# Side-chain replacements in a minibinder against a BRCT domain-containing protein

The target was a BRCT domain-containing protein from Clostridiaceae.

Target sequence: MGTYREAFIEEYIVLDLETTGLSPVDCEIIEIGAISYRQGEKTGEFSALIRPKVPISSFITNLTGITNAMVAKEKTIEEVLPQLKEFLGQEVILAHNANFDVGFLRVAYERVLGESFPNDYVDSMKISRKLFPKERHRLQDVTARFGVRREGAHRSISDCIMTHEVYEAMRGYCEREGISLAALPRKKHYGAGVDLKALVKPKDSPSESHPLFGKGVCVTGTLKTGSRQLLLQKILDRGGVPMDSVTKKTHILVIGDLALEKVQGKKSSKEEKAERYRDQGQPLVILKEEDFLQLL

Starting binder sequence: MSDEEIDELVENLRFVVEEMMDKVRELIRNADLEQARAILQSTEEYFATLKPKPALRPMSESYLKELERLVREKE

Predicted starting complex, target first:
Amino acid sequence: MGTYREAFIEEYIVLDLETTGLSPVDCEIIEIGAISYRQGEKTGEFSALIRPKVPISSFITNLTGITNAMVAKEKTIEEVLPQLKEFLGQEVILAHNANFDVGFLRVAYERVLGESFPNDYVDSMKISRKLFPKERHRLQDVTARFGVRREGAHRSISDCIMTHEVYEAMRGYCEREGISLAALPRKKHYGAGVDLKALVKPKDSPSESHPLFGKGVCVTGTLKTGSRQLLLQKILDRGGVPMDSVTKKTHILVIGDLALEKVQGKKSSKEEKAERYRDQGQPLVILKEEDFLQLL
Amino acid sequence: MSDEEIDELVENLRFVVEEMMDKVRELIRNADLEQARAILQSTEEYFATLKPKPALRPMSESYLKELERLVREKE
Repeated sequence: MGTYREAFIEEYIVLDLETTGLSPVDCEIIEIGAISYRQGEKTGEFSALIRPKVPISSFITNLTGITNAMVAKEKTIEEVLPQLKEFLGQEVILAHNANFDVGFLRVAYERVLGESFPNDYVDSMKISRKLFPKERHRLQDVTARFGVRREGAHRSISDCIMTHEVYEAMRGYCEREGISLAALPRKKHYGAGVDLKALVKPKDSPSESHPLFGKGVCVTGTLKTGSRQLLLQKILDRGGVPMDSVTKKTHILVIGDLALEKVQGKKSSKEEKAERYRDQGQPLVILKEEDFLQLL
Repeated sequence: MSDEEIDELVENLRFVVEEMMDKVRELIRNADLEQARAILQSTEEYFATLKPKPALRPMSESYLKELERLVREKE
């Protein structure tokens, strides 16, 4: 089974998929675009629309521009995937947000071919995050950052061209600035699904007698019980104030299971900051996840 | 489902909604309010299918409210 590489490579196939939804086990591939590159030169192209087993929703049509009429007479994934496999060979895959595309290909290879997806991959979104950790990293954000223009008539092929150009622009940036990707610190994706602006105000007023009412709560580390976004919503539902950092307004720091750091007796930067504020007199409590859940 | 799998689903939903919001902003800029309202309706229908996945619910509801705000602001 192929693995992620964090590198600039010389020969690759850039890939883009359109699908009927987010879950590779529940949803289907409806468009494939792929372009092979060697030494910066395009050497081949694969493009296919795919007839799904379940009709395309109006939401997906609005998102992708792909209609049921467009795919009605096209080949199925069972017919297309062997051709895609031949095109991909054993080459390294380049994609923007590659876990999404590779996830769909892994399921398709298993279901249609009875095989594990063998190709290694690189991810221009992960590279962008490593180089510019405070910026946005959607393909349109990165193309704007590097002045990459839209190309081509096909949506998947156009995205492949843009992804290739962004990847090469980031290679050029690293060469000019003397940056080694391997030397940069790794970032965990704990905040990848966290968005304070996405939290929904509860319909019912929270009880003012609830222990969390009016309390600023910050969460750090991996939770055993679910996503941080879900926990932040539960905090808001009870009248608490969800926070993405420890500040002078924080009353509670919730510590998830940071197994390696906890085993070594190390503290996160959030935990150290919280202890410092508490020692300075701030009414701040540091709680393990299981103890915090008792307050919900 | 692992915490990593949940985080990936939440992030992918965020990307989809942000792209949809950009499409609505462009439609509003071009005064195509009927198509912008159609997108809002299809988004409501799609998010109703996500309710069985509780980890996605808070984010989908918040983005739906923001999308409704964008469309309503130009009516």

All structures and binding outcomes described here were predicted by computation, not measured.

## The nonpolar face of helix 1

Trial 1 made the replacement M20L, and the binder bearing it was predicted to stick to the target less well than the template, meaning the best design so far, here the starting sequence. M20, in the binder's first helix, lay against target F59 and L63. Leucine reached the same residues, but the binder shifted. A branched side chain may have fitted this surface less easily than flexible methionine, which was retained.

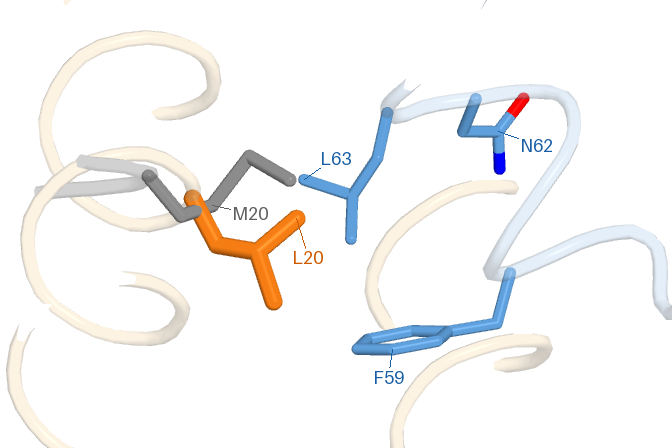
M20L beside target F59, N62 and L63, with the old side chain in gray, the new one in orange and target residues in blue. Only one of the repeated predictions is pictured each time, with dashes for its possible hydrogen bonds; the discussion ignores those that don't recur across predictions.

Trial 2 tested V16F+M20L+K53Y, and the prediction was that the binder might well bind less avidly. V16 had touched target F59 and L63, whereas F16 met L22. In a binder loop, K53 had formed a salt bridge with target D26, whereas Y53 rested on K262. The binder moved, gaining contacts near its N terminus while its E19, I39 and S42 lost their packing against target L63, N62 and S58, respectively. This rearrangement could not be traced to any one replacement, and the template stayed as it was.

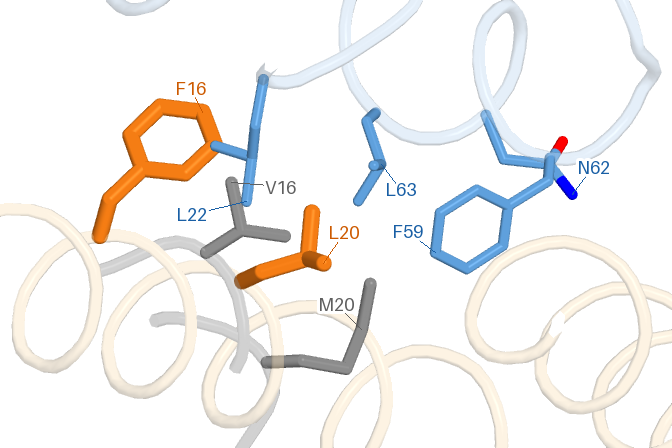
V16F+M20L with target L22, F59, N62 and L63.

With V16F+E66I+L67M in trial 3, computed binding came out stronger than for the template. In an adjusted pose, F16 kept valine's contacts with target F59 and L63 and extended to G21, L22 and F100, while binder K23 came to lie against target N62. In the binder's helix 3, I66 only grazed target L260, and position 67 made no lasting contact before or after. The likeliest explanation was that the aromatic ring filled a nonpolar hollow too large for valine, although V16F was never tested alone. All three replacements entered the template.

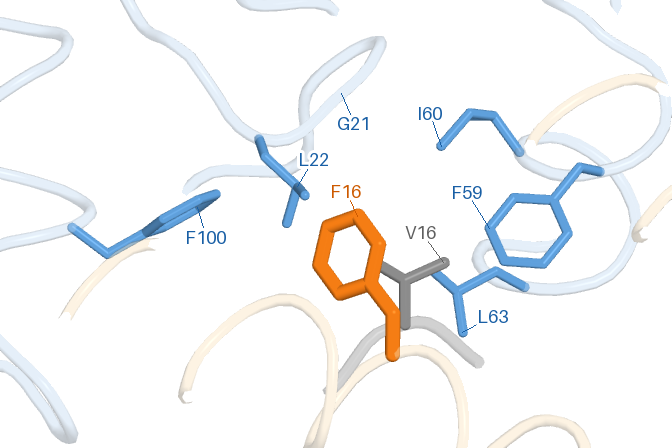
V16F among target G21, L22, F59, I60, L63 and F100.

## Polar contacts of helix 1 and the loop

For the E4S+E18Q+Y63L variant of trial 4, predicted binding deteriorated. Binder E18 had formed salt bridges with target R136 and R138. Glutamine lay against R138 and made a backbone hydrogen bond there, but had no charge to offer either arginine. Binder Y63 had touched target L260, a contact that leucine lost, and position 4 engaged the target in neither form. New contacts between binder E19 and target H154 did not compensate. The lost charge pairing was a plausible cause, as was the lost tyrosine, and the variant was set aside.

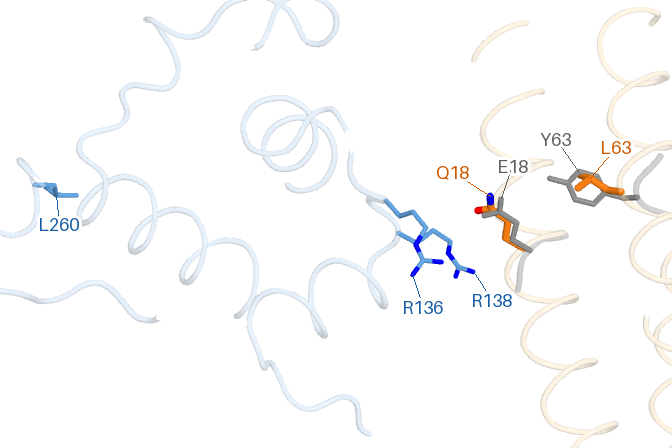
E18Q+Y63L with target R136, R138 and L260.

Trial 5 examined K53Y alone, and the prediction was enhanced binding. The loop lysine's salt bridge to target D26 gave way to hydrogen bonds from tyrosine to both S23 and D26, and the binder repositioned. The stiffer side chain may have anchored this polar target loop better than a mobile lysine could. K53Y was carried forward. Like V16F, it had appeared in the unsuccessful combination of trial 2, which showed how little a combined result may say about each member.

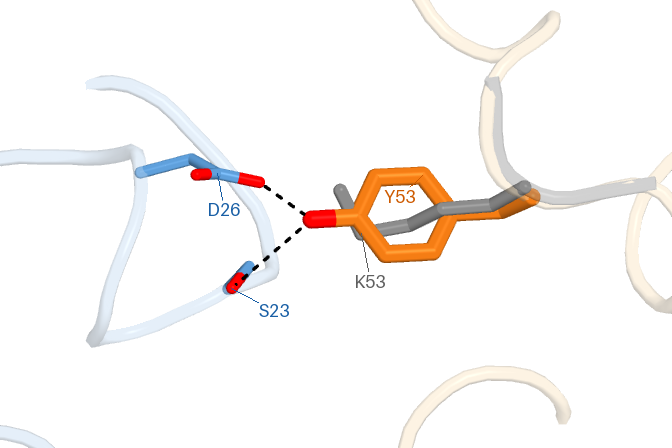
K53Y with target S23 and D26, the old binder superimposed on the new pose.

## Helices 2 and 3

In trial 6, the binder bearing S42E+E45Y+Y63F was predicted to stick far less well than the template. S42, in helix 2, had nestled against target S58 and F59 and hydrogen-bonded to N62. Glutamate preserved the S58 and N62 contacts but lost F59 as the pose changed. Binder positions 45 and 63 had no persistent target contact on either side of the change. Crowding at position 42 was one possible cause, though removal of the Y63 hydroxyl or the new Y45 could also have mattered. None of the replacements was kept.

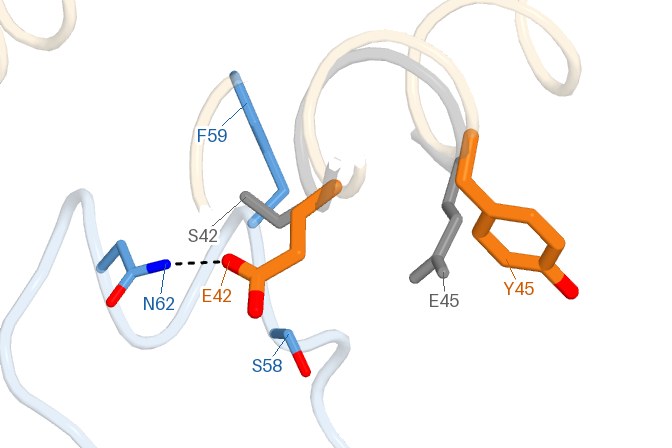
S42E+E45Y with target S58, F59 and N62.

With Y63D in trial 7, the binder was expected to bind much less avidly. Neither the tyrosine in this template nor the aspartate held a contact with the target, so direct interactions did not explain the result. The binder nevertheless moved, and its I39 came away from target N62. Perhaps the aromatic ring supported the binder's own helical packing in a way that a short, charged side chain could not. Y63 remained.

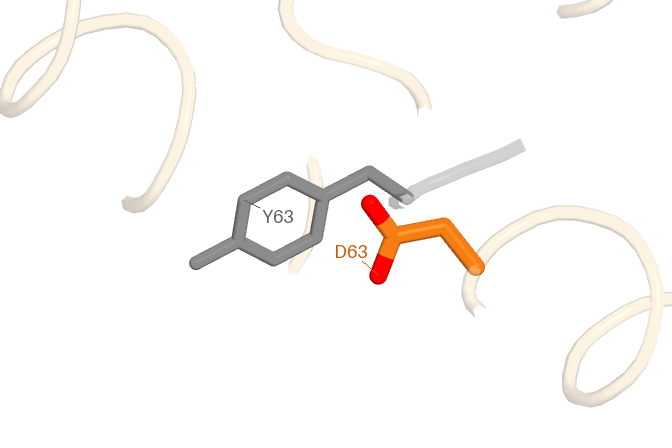
Y63D, with the old binder superimposed on the new pose and no target residue near enough to draw.

With S42M in trial 8, modelled binding came out far weaker than for the template. Methionine touched target S58, F59 and N62, but serine's hydrogen bond to N62 was gone. The altered pose also brought binder F16 against target I60 and binder L50 against target L22. Added nonpolar contact thus did not guarantee a better design. This single replacement suggested that the site needed serine's small size, its hydroxyl or both, and S42 was retained.

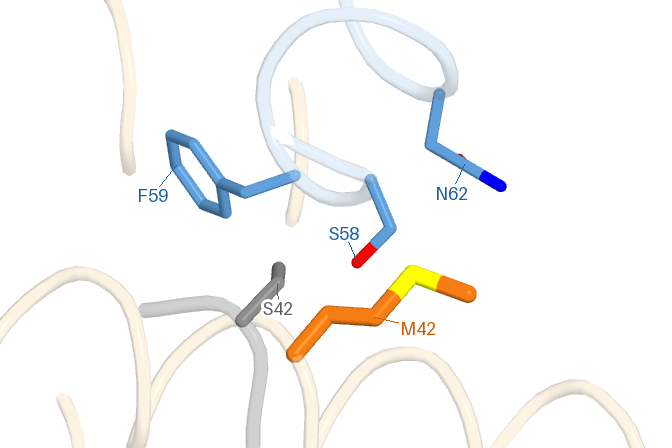
S42M with target S58, F59 and N62.

## The polar side of helix 1 and the periphery

For the D22R variant of trial 9, binding was predicted to deteriorate. Binder D22 had paired with target R138, whereas arginine found no stable partner. The binder shifted, and its E18 no longer lay against R138. Reversing the charge probably exchanged attraction for repulsion beside this basic part of the target, and the template kept its aspartate.

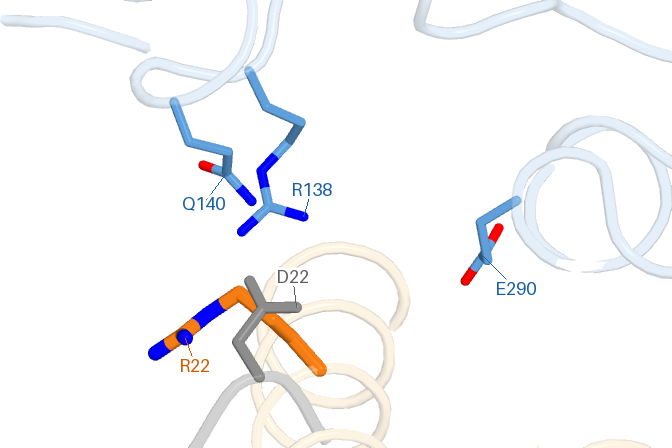
D22R with target R138, Q140 and E290.

Trial 10 examined N12D, and the prediction was greatly reduced binding. Binder N12 had hydrogen-bonded to target N97 and rested against F100. Aspartate kept a bond to N97 but lost F100, and in the changed pose binder E18 lost its packing on target R138. Since the two side chains are nearly the same shape, the penalty may have come from placing a charge beside an aromatic surface, where water could stabilize it less well. The neutral amide stayed.

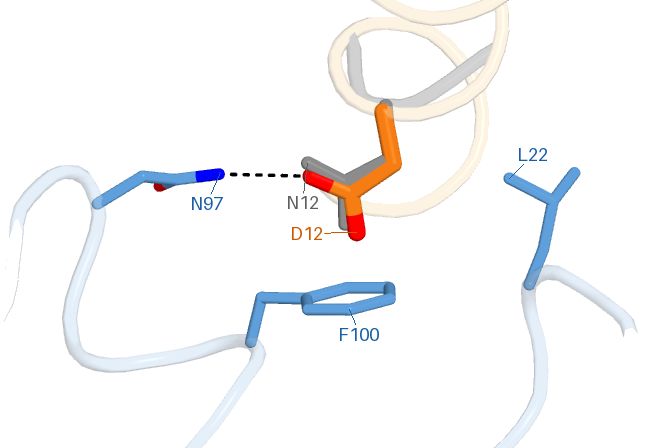
N12D with target L22, N97 and F100, the old binder overlaid on the new pose.

In trial 11, the binder bearing E19Q+M21S+Q41E was computed to stick far less well than the template. Binder E19 had touched target L63 and H154 and hydrogen-bonded to the histidine, but Q19 kept only L63. Binder positions 21 and 41 made no sustained target contact in either form. As the binder moved, its D22 gained a hydrogen bond to target Q140 and its L50 reached target L22. Losing H154 probably contributed, although serine could also have destabilized helix 1. The set was discarded.

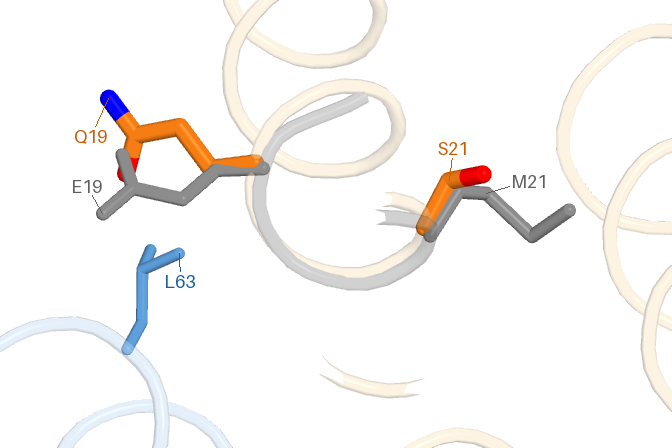
E19Q+M21S with target L63, the old binder overlaid on the new pose.

With D7E+D32N+M59Q in trial 12, the binder was expected to bind about as before. None of the original residues had engaged the target consistently, and among the new ones only Q59 brushed it, at T225 and G226. These peripheral positions appeared to tolerate the replacements without benefiting from them, and the template was unchanged.

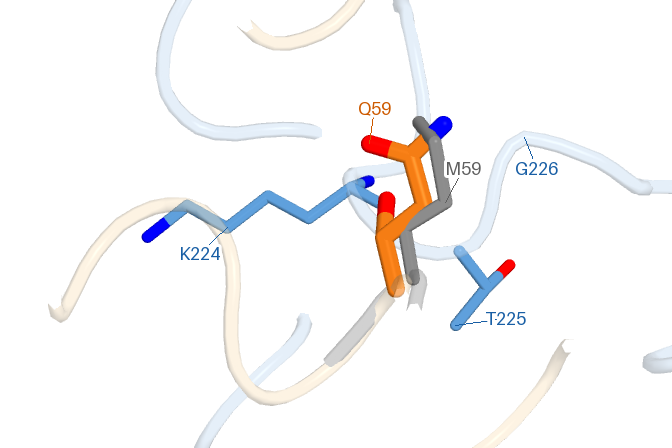
M59Q with target K224, T225 and G226, the old binder superimposed on the new pose.

With E19L in trial 13, predicted binding came out weaker than for the template. Leucine maintained the contact with target L63 but, like glutamine, lost H154. Hydrogen bonds from binder E8 and N12 to target N99 and N97 also disappeared. New contacts from binder D22, L50 and R69 to target Q140, L22 and V200, respectively, did not make up the difference. Both variants at position 19 were consistent with a useful interaction between the carboxylate and the histidine, and E19 was retained.

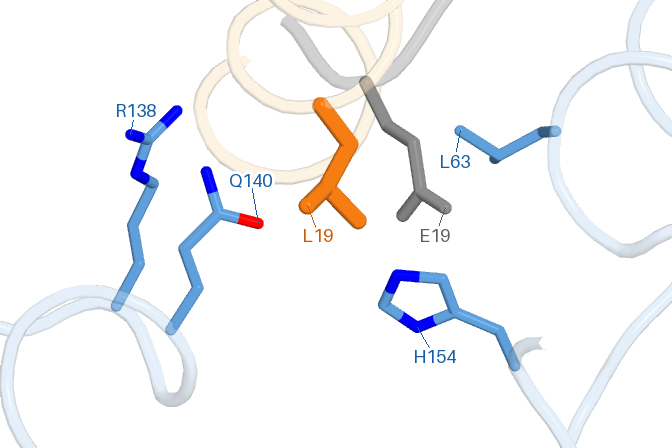
E19L with target L63, R138, Q140 and H154.

## Helix 2 against target F59 and N62

For the M21H+A38H+I39H variant of trial 14, modelled binding deteriorated sharply. Binder I39 had packed against target N62, whereas H39 hydrogen-bonded to it in a shifted pose. A glancing contact from binder A38 to target N62 became an equally faint one from H38 to S58, and position 21 still had no regular partner. The polar rings may have disturbed packing at the interface or within the binder, but their effects could not be separated. None was carried forward.

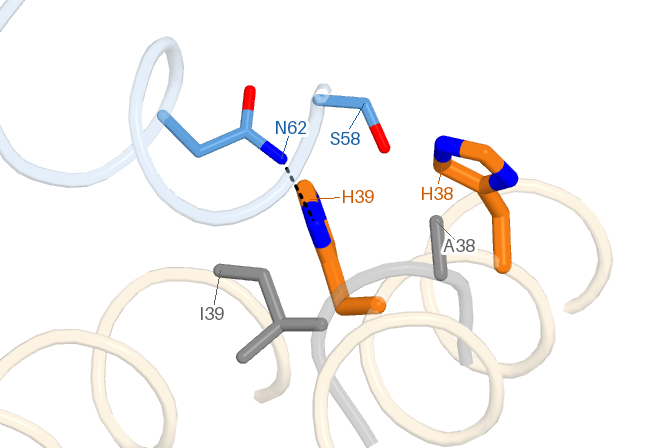
A38H+I39H with target S58 and N62, the old binder overlaid on the new pose.

Trial 15 examined S42K, and the prediction was much reduced binding. Of serine's contacts with target S58, F59 and N62, lysine kept only S58. The binder moved, its F16 reaching target I60 and its I39 leaving target N62. Acidic, nonpolar and basic replacements at position 42 had all accompanied large predicted losses. All were long side chains, which pointed to limited room more than to a particular charge. Serine again remained.

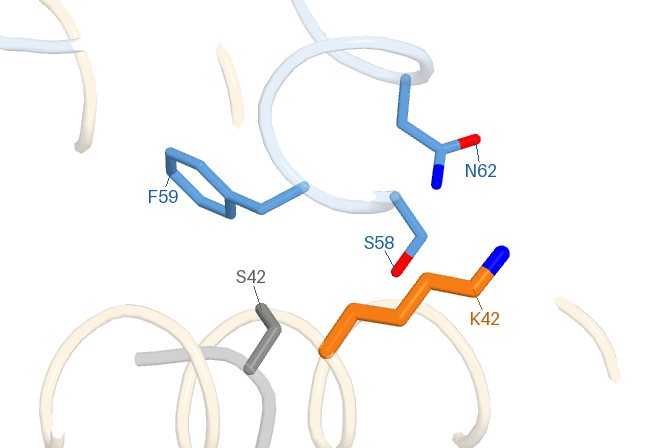
S42K with target S58, F59 and N62.

In trial 16, the binder bearing Y46A was predicted to stick far less well than the template. Binder Y46 had lain against target F59. The alanine variant could not be placed on the target with confidence, so its contacts could not be interpreted. Removing the ring presumably took away support for helix 2 against F59, and the replacement was rejected.

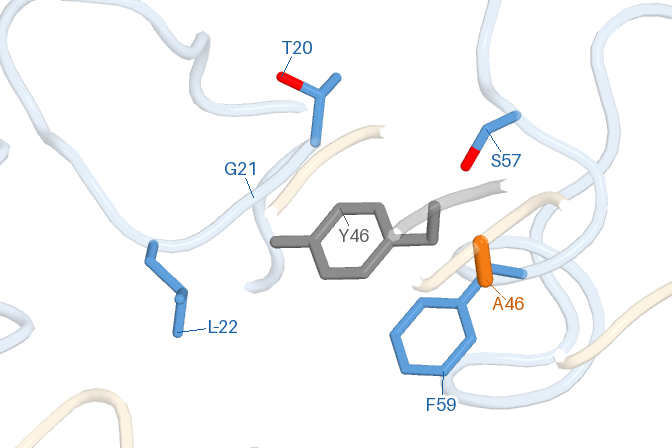
Y46A with target T20, G21, L22, S57 and F59, the variant superimposed on the earlier design's pose.

## The interface as a whole

The best design was the template established in trial 5, carrying V16F+K53Y+E66I+L67M. Its predicted binding was far better than that of the starting design, and its interface was modelled with confidence.

Final binder sequence: MSDEEIDELVENLRFFVEEMMDKVRELIRNADLEQARAILQSTEEYFATLKPYPALRPMSESYLKIMERLVREKE

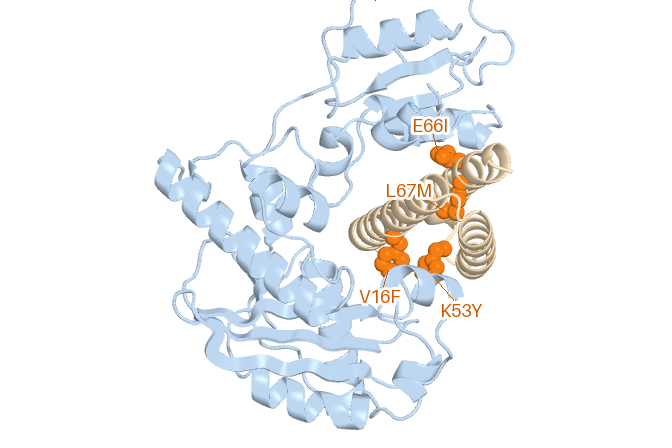
The whole final complex, with the target in pale blue, the binder in pale orange and side chains that differ from the start as orange spheres.

The predictions favored a binder that covered the target's nonpolar surface at L22, F59, L63 and F100. The best arrangement had a large aromatic residue at binder position 16, flexible methionine at 20 and tyrosine at 46, with a small serine at 42 and isoleucine at 39 beside target N62. Around this center, they favored a neutral amide at binder position 12, tyrosine at 53 for target S23 and D26, glutamate at 19 for target H154, and acidic residues at 18 and 22 for the basic patch of target R136 and R138. The evidence for positions 16, 18 and 39 came only from combined replacements.

The predictions argued against long side chains at binder position 42, negative charge at 12, positive charge at 22 and truncation of Y46. They also favored keeping binder Y63, even though it made no lasting contact with the target in the final complex.